# Substitutions in a minibinder against RimP

The target is ribosome maturation factor RimP from *Mycobacterium bovis*.

Target sequence: MTTGLPSQRQVIELLGADFACAGYEIEDVVIDARARPPRIAVIADGDAPLDLDTIAALSRRASALLDGLDGANKIRGRYLLEVSSPGVERPLTSEKHFRRARGRKVELVLSDGSRLTGRVGEMRAGTVALVIREDRGWAVREIPLAEIVKAVVQVEFSPPAPAELELAQSSEMGLARGTEAGA

Starting binder: GYYFEYDGYDLEQKYYEDGTPFYIKTTYYKLYDEDDNLLARIELKEAFDEDGNFLQVLDIYAIPRN

Predicted complex (target, then binder):
Amino acid sequence: MTTGLPSQRQVIELLGADFACAGYEIEDVVIDARARPPRIAVIADGDAPLDLDTIAALSRRASALLDGLDGANKIRGRYLLEVSSPGVERPLTSEKHFRRARGRKVELVLSDGSRLTGRVGEMRAGTVALVIREDRGWAVREIPLAEIVKAVVQVEFSPPAPAELELAQSSEMGLARGTEAGA
Amino acid sequence: GYYFEYDGYDLEQKYYEDGTPFYIKTTYYKLYDEDDNLLARIELKEAFDEDGNFLQVLDIYAIPRN
Repeated sequence: MTTGLPSQRQVIELLGADFACAGYEIEDVVIDARARPPRIAVIADGDAPLDLDTIAALSRRASALLDGLDGANKIRGRYLLEVSSPGVERPLTSEKHFRRARGRKVELVLSDGSRLTGRVGEMRAGTVALVIREDRGWAVREIPLAEIVKAVVQVEFSPPAPAELELAQSSEMGLARGTEAGA
Repeated sequence: GYYFEYDGYDLEQKYYEDGTPFYIKTTYYKLYDEDDNLLARIELKEAFDEDGNFLQVLDIYAIPRN
């Protein structure tokens, strides 16, 4: 077998432990053998945002490990390696994505075609709590992931209201209706 | 050690659902070792409000090449 690039699984197995030691999980690996040069993209996610120094260290380590492959696994020729955080425009699709997005504002497209914007709360067993604005405060809706067609984090330009954030951090799904505290 | 060299930026205007503008700034960096060898190119995407106040980091992206 003479492939020019490792498989997605091989890359995850090669890099996983070192990324995990730094506090990051490999969320996805994209192998694009048609790119010129061929491309390997590693998307890393964790509980702390990636910063400049951390991504520099992770990318150098990933490069070293990939270049160190030998025998049947050796990458022959030029290739482009990319290491990134998940972008905010990348859809949330799994329970893990929603768990890590807790406290973030998202726009959902639901299976009935409706759109709903709210702040991600607790993720439990295929159901996510979403804190939504109502006339005089905040409410929590429990939304099955199966009903979500698309979910994208929204950019915010002001801090969240304290009552909204309290509900997003709460372990009580669907039972409480938050009242907007004064600013 | 190593050092970063600022390599410019791009600015893109975006809008919230209610029409309020915000900006995405992509800043480019080069990472060098002590001998001035290029180790990586890094892009940092950040959001700013219409008045230029920092809001949040959106994405960070690195291409490490020896």

The structures and binding effects described here may be plausible, but all are computed rather than measured.

## The strand beside RimP's sheet

The first candidate, Ile63→Trp + Pro64→Ile, is predicted to be advantageous. Both positions lie in the binder's fourth strand. Trp63 keeps the contact with RimP's Leu80 and also reaches its Glu82. Ile64 still touches the target's Ser59 and Leu81, loses its Ser63, and gains a backbone hydrogen bond with Leu81, while binder Asn66 now pairs with RimP's Tyr79.

Proline has no amide hydrogen to donate, so replacing it plausibly lets the strand pairing extend, although the effects of the two substitutions cannot be separated. This candidate becomes the incumbent, the design on which further changes are made.

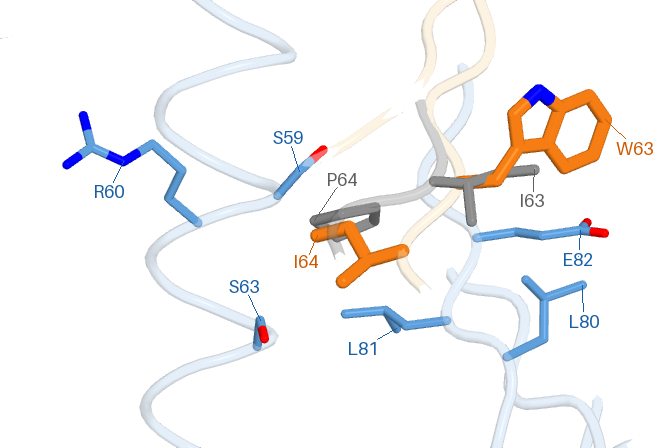
Ile63→Trp + Pro64→Ile beside RimP's Ser59, Leu80, Leu81 and Glu82, with old side chains gray, new ones orange and target residues blue. Throughout, dashed lines are the polar contacts of just the one model drawn; the discussion ignores those that don't recur across predictions.

With Phe22→Ile + Ile60→Glu, computed binding goes down sharply. In the incumbent, Phe22 on the second strand touches RimP's Val155, and Ile60 on the fourth nestles among the target's Leu50, Asp51, Leu52 and Ile55. The candidate yields no reliable bound structure. Burying a carboxylate in a largely hydrophobic patch, next to an aspartate, is a likely cost, but the change at 22 may contribute. Neither is kept.

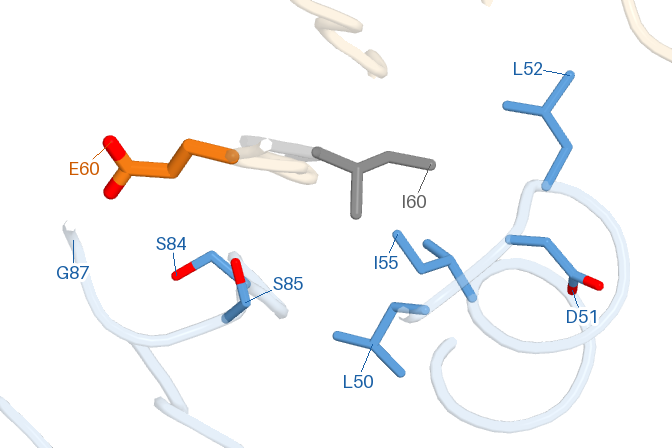
Ile60→Glu among RimP's Leu50, Asp51, Leu52 and Ile55.

Thr20→Ile + Trp63→Tyr is predicted to be tolerated, without displacing the incumbent. On the second strand, Thr20 touches RimP's Phe157, whereas Ile20 finds no lasting partner. Tyr63 covers the target's Leu80 and Glu82 as tryptophan does, suggesting that either ring can serve there.

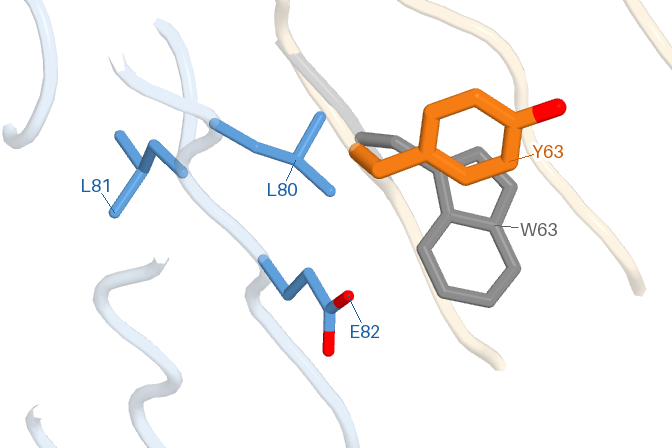
Trp63→Tyr beside RimP's Leu80, Leu81 and Glu82.

For Ile64→Tyr, the predicted effect is strongly negative. Tyrosine preserves the contacts with RimP's Ser59 and Leu81, including the backbone bond, and also reaches Arg60 and Ser63 on the target's helix. The contacts alone do not explain the drop. Perhaps the ring is too bulky to sit comfortably between helix and strand. Ile64 stays.

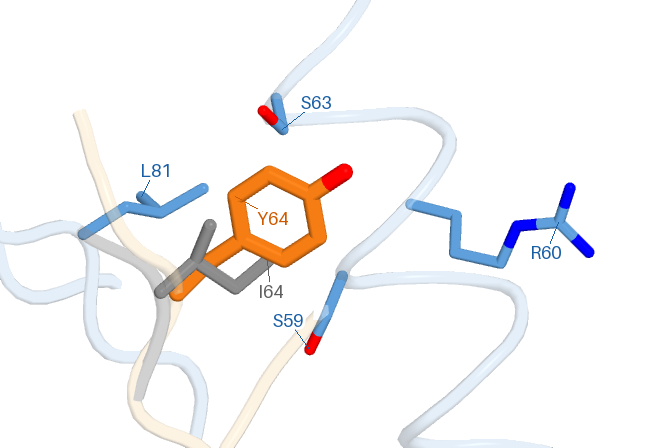
Ile64→Tyr with RimP's Ser59, Arg60, Ser63 and Leu81.

## The Leu52 patch and the binder's C-terminus

Ile60→Gly is predicted to be damaging. The backbone hydrogen bonds to RimP's Ser85 survive, but the packing against its Leu50, Asp51, Leu52 and Ile55 disappears. A new contact between binder Ile42 and target Ala56 evidently does not compensate. This single substitution argues that the isoleucine side chain matters in its own right, though glycine may also loosen the strand. The incumbent stands.

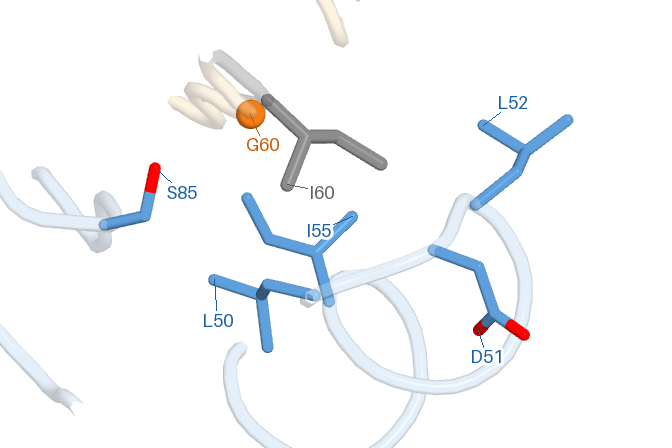
Ile60→Gly beside RimP's Leu50, Leu52, Ile55 and Ser85.

Computed binding hardly moves with Phe22→Tyr + Asn66→Gln, and the pair is set aside. Either ring at 22 rests on RimP's Val155, which binder Gln56 now touches too. At the C-terminus, Gln66 retains the backbone pairing and packing with the target's Tyr79 and the hydrogen bond to its Ser63. The longer side chain trades a hydrogen bond to Tyr79 for one to RimP's Asp67, apparently an even exchange.

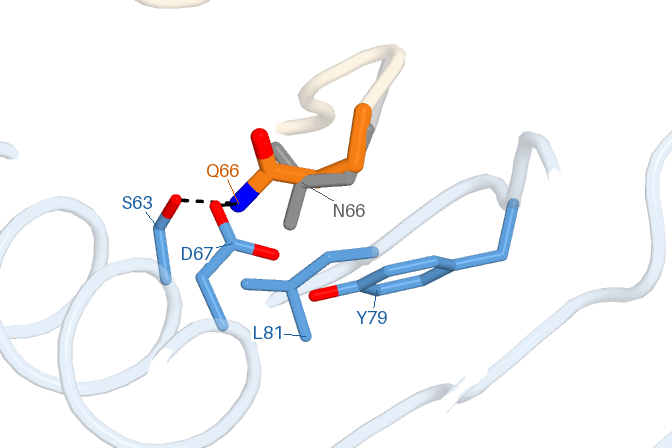
Asn66→Gln near RimP's Ser63, Asp67 and Tyr79.

The candidate Leu58→Trp + Ile60→Tyr is predicted to be severely damaging and is dropped. The incumbent's Leu58 lies against RimP's Val88, and its Ile60 occupies the patch around the target's Leu52. With both enlarged to aromatics, the binder can no longer be placed with confidence. Crowding that pushes the strand away is a reasonable guess, but neither substitution can be singled out.

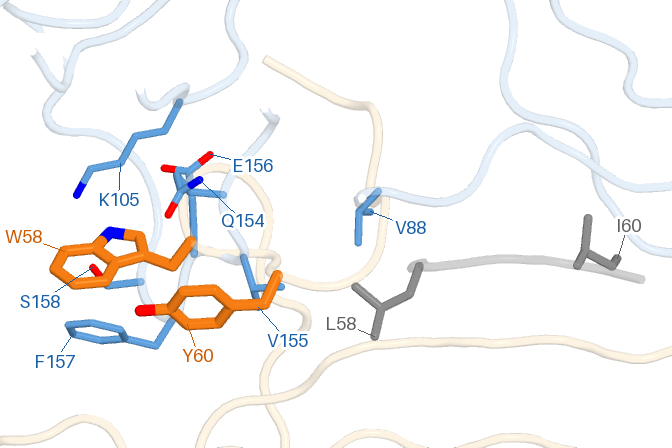
Leu58→Trp + Ile60→Tyr, laid onto the incumbent's pose, with RimP's Val88, Val155 and Phe157.

Asp59→Glu + Asn66→Gln has an essentially neutral predicted effect. Both acids at fourth-strand position 59 only graze RimP's Ser85 and Gly87, so the extra methylene seems to have little to act on. Gln66 again shifts a hydrogen bond from the target's Tyr79 to its Asp67. The incumbent is unchanged.

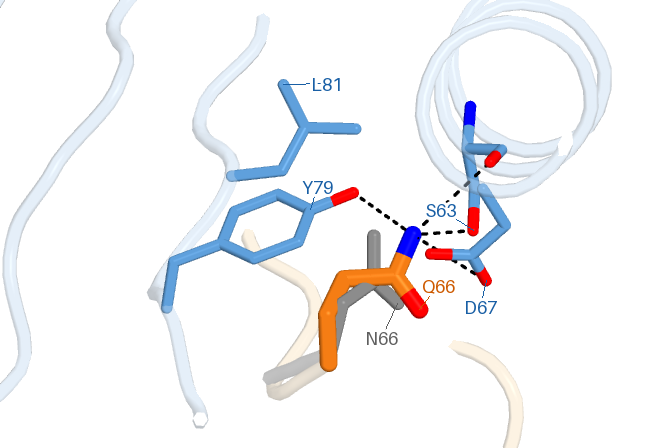
Asn66→Gln with RimP's Ser63, Asp67, Tyr79 and Leu81.

## The binder's second strand

With Leu31→Tyr, computed binding goes up. Leucine lies against Ala56 and Arg60 of RimP's helix; tyrosine keeps the alanine contact and hydrogen-bonds to the arginine. A ring with a polar tip probably suits this boundary between nonpolar and charged surface.

Other contacts shift as well: binder Ile42 and Gln56 pick up target Ala56 and Val155, respectively, while binder Tyr2 leaves Ala56 and binder Leu39 leaves Arg60. The gain may therefore involve more than the hydrogen bond. Tyr31 joins the incumbent.

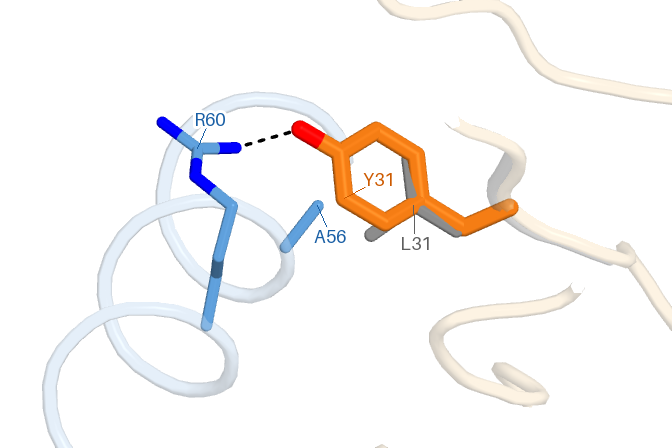
Leu31→Tyr beside RimP's Ala56 and Arg60.

Phe22→Tyr on its own is predicted to be tolerated, with no real gain, and is not adopted. In this background neither ring stays in contact with RimP, which likely explains why the added hydroxyl matters so little.

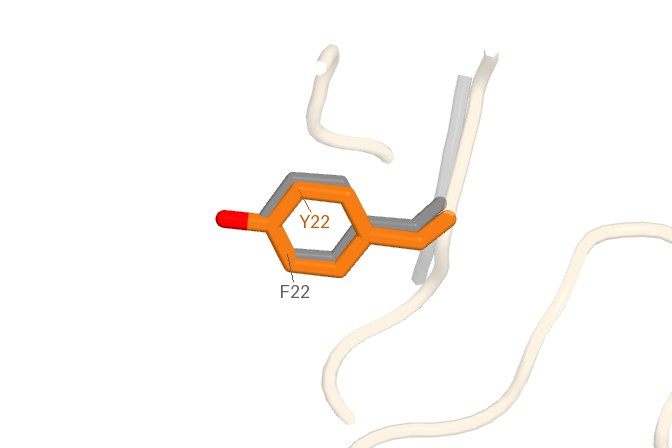
Phe22→Tyr, with no target residue near enough to be drawn.

## Side chains along the paired strand

The predicted effect of Tyr61→Arg + Trp63→Ile is positive. Arg61 lies over RimP's Glu82 and Ser84 as tyrosine does, but without the hydrogen bond to Glu82. Position 63, back to its starting isoleucine, touches only the target's Leu80, and binder Asp59 loses a hydrogen bond to target Ser85.

These losses do not account for an improvement. A positive charge near Glu82 could help, as could a β-branched residue that favors strand geometry, but neither is tested alone. Both substitutions pass into the incumbent.

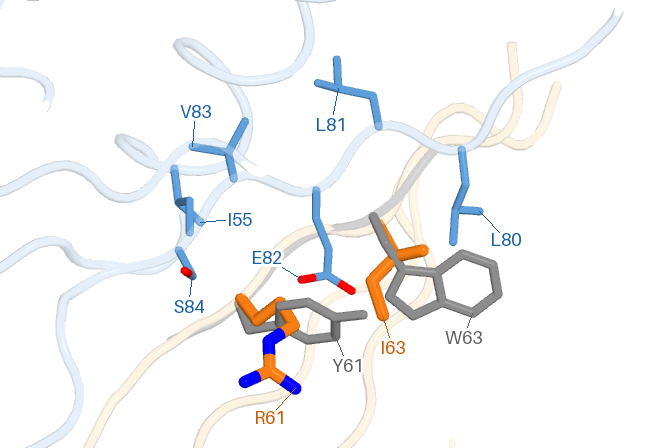
Tyr61→Arg + Trp63→Ile along RimP's Leu80, Glu82 and Ser84.

Leu58→Ile leaves computed binding about level. The isomer keeps the packing against RimP's Val88 and adds a backbone hydrogen bond to it, a reminder that an extra modelled bond need not bring a benefit. Leu58 is retained.

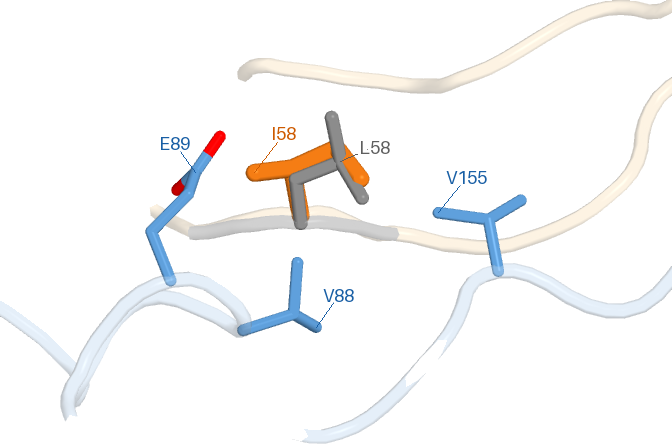
Leu58→Ile near RimP's Val88, Glu89 and Val155.

Arg65→Ile is likewise predicted to be tolerated. Arginine leans on RimP's Leu80, whereas isoleucine merely brushes the target's Arg78, Tyr79 and Leu80. Elsewhere, binder Tyr2 gains a hydrogen bond to target Arg60. Neither the charge nor the packing at 65 appears critical, and the incumbent keeps its arginine.

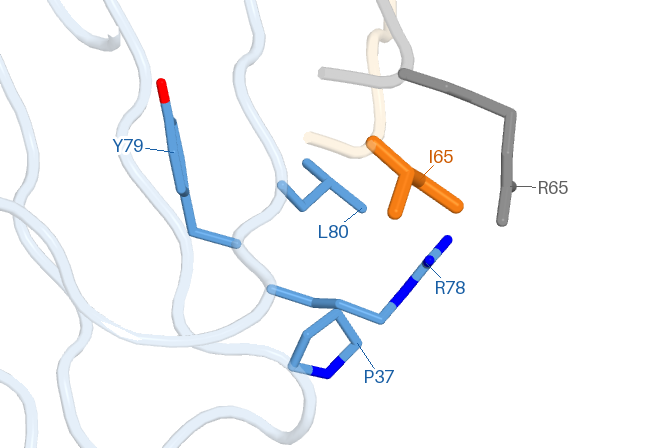
Arg65→Ile beside RimP's Arg78, Tyr79 and Leu80.

## RimP's helix face and Phe157 loop

For Tyr2→Trp + Ile42→Tyr, computed binding goes down steeply. Either aromatic at loop position 2 rests on RimP's Arg60. On the third strand, Tyr42 keeps isoleucine's contacts with the target's Leu52, Ile55 and Ala56 and adds a hydrogen bond to its Ser59. Binder Phe4 loses target Asp53, while binder Asp59 and Ile64 regain target Ser85 and Ser63, respectively.

Nothing here obviously explains so large a fall. Tyrosine may wedge the binder's sheet away from the helix, though tryptophan could share the blame. Both are discarded.

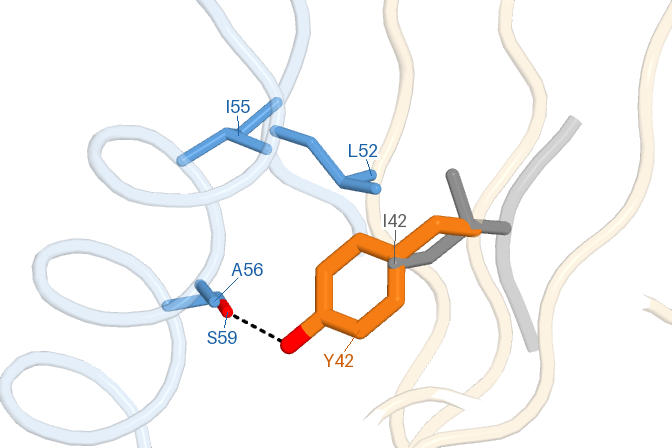
Ile42→Tyr against RimP's Leu52, Ile55, Ala56 and Ser59.

Tyr2→Gln + Leu55→Pro makes little predicted difference and is not carried forward. Position 2 gives up RimP's Arg60, and both fourth-strand position 55 and binder Thr20 lose the target's Phe157, while binder Ile64 gains target Ser63. The lost contacts thus seem dispensable in this background.

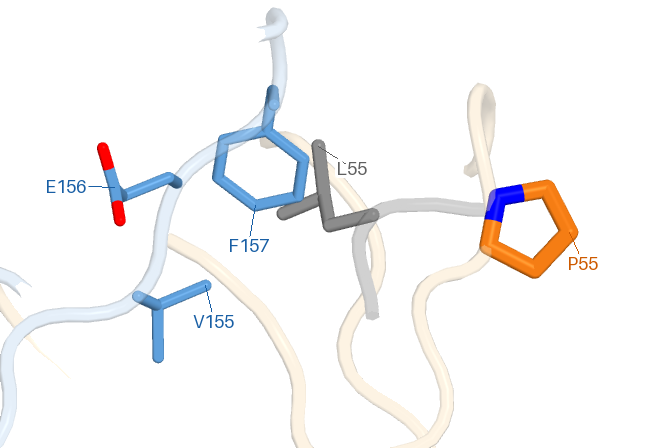
Leu55→Pro near RimP's Val155, Glu156 and Phe157.

## The whole interface

The best design carries Leu31→Tyr + Tyr61→Arg + Pro64→Ile relative to the start. Its predicted binding is far better, and its interface is modelled with confidence.

Final binder: GYYFEYDGYDLEQKYYEDGTPFYIKTTYYKYYDEDDNLLARIELKEAFDEDGNFLQVLDIRAIIRN

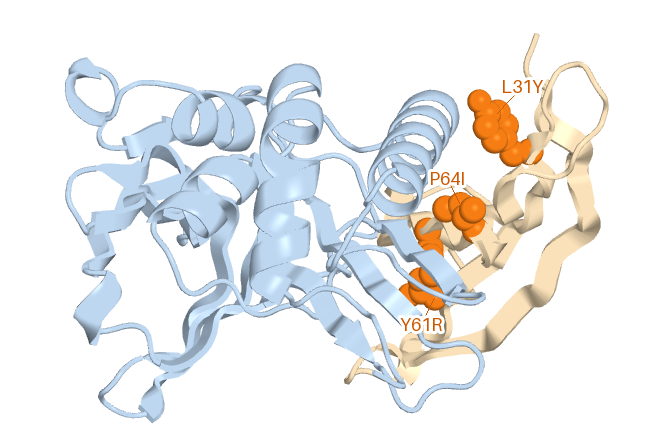
The final complex, with RimP pale blue, the binder pale orange and the side chains changed from the start as orange spheres.

The predictions favor a binder that extends RimP's sheet, pairing the backbone at positions 60, 62, 64 and 66 with the target's Ser85, Val83, Leu81 and Tyr79. Facing the helix, they favor medium-sized aliphatic side chains, with isoleucine at binder positions 42, 60 and 64, plus a tyrosine at 31 that can reach RimP's Arg60. Over the target's Glu82 and Leu80, binder Arg61 and Ile63 are favored as a pair, and leucine or isoleucine at 58 suits target Val88. Binder positions 2, 20, 22, 55, 59, 65 and 66 each accept at least one alternative.

The things to avoid are glycine at 60 and tyrosine at 64. On the less direct evidence of paired substitutions, the predictions also disfavor proline at 64, an acid at 60, and bulky aromatics at 42, 58 or 60.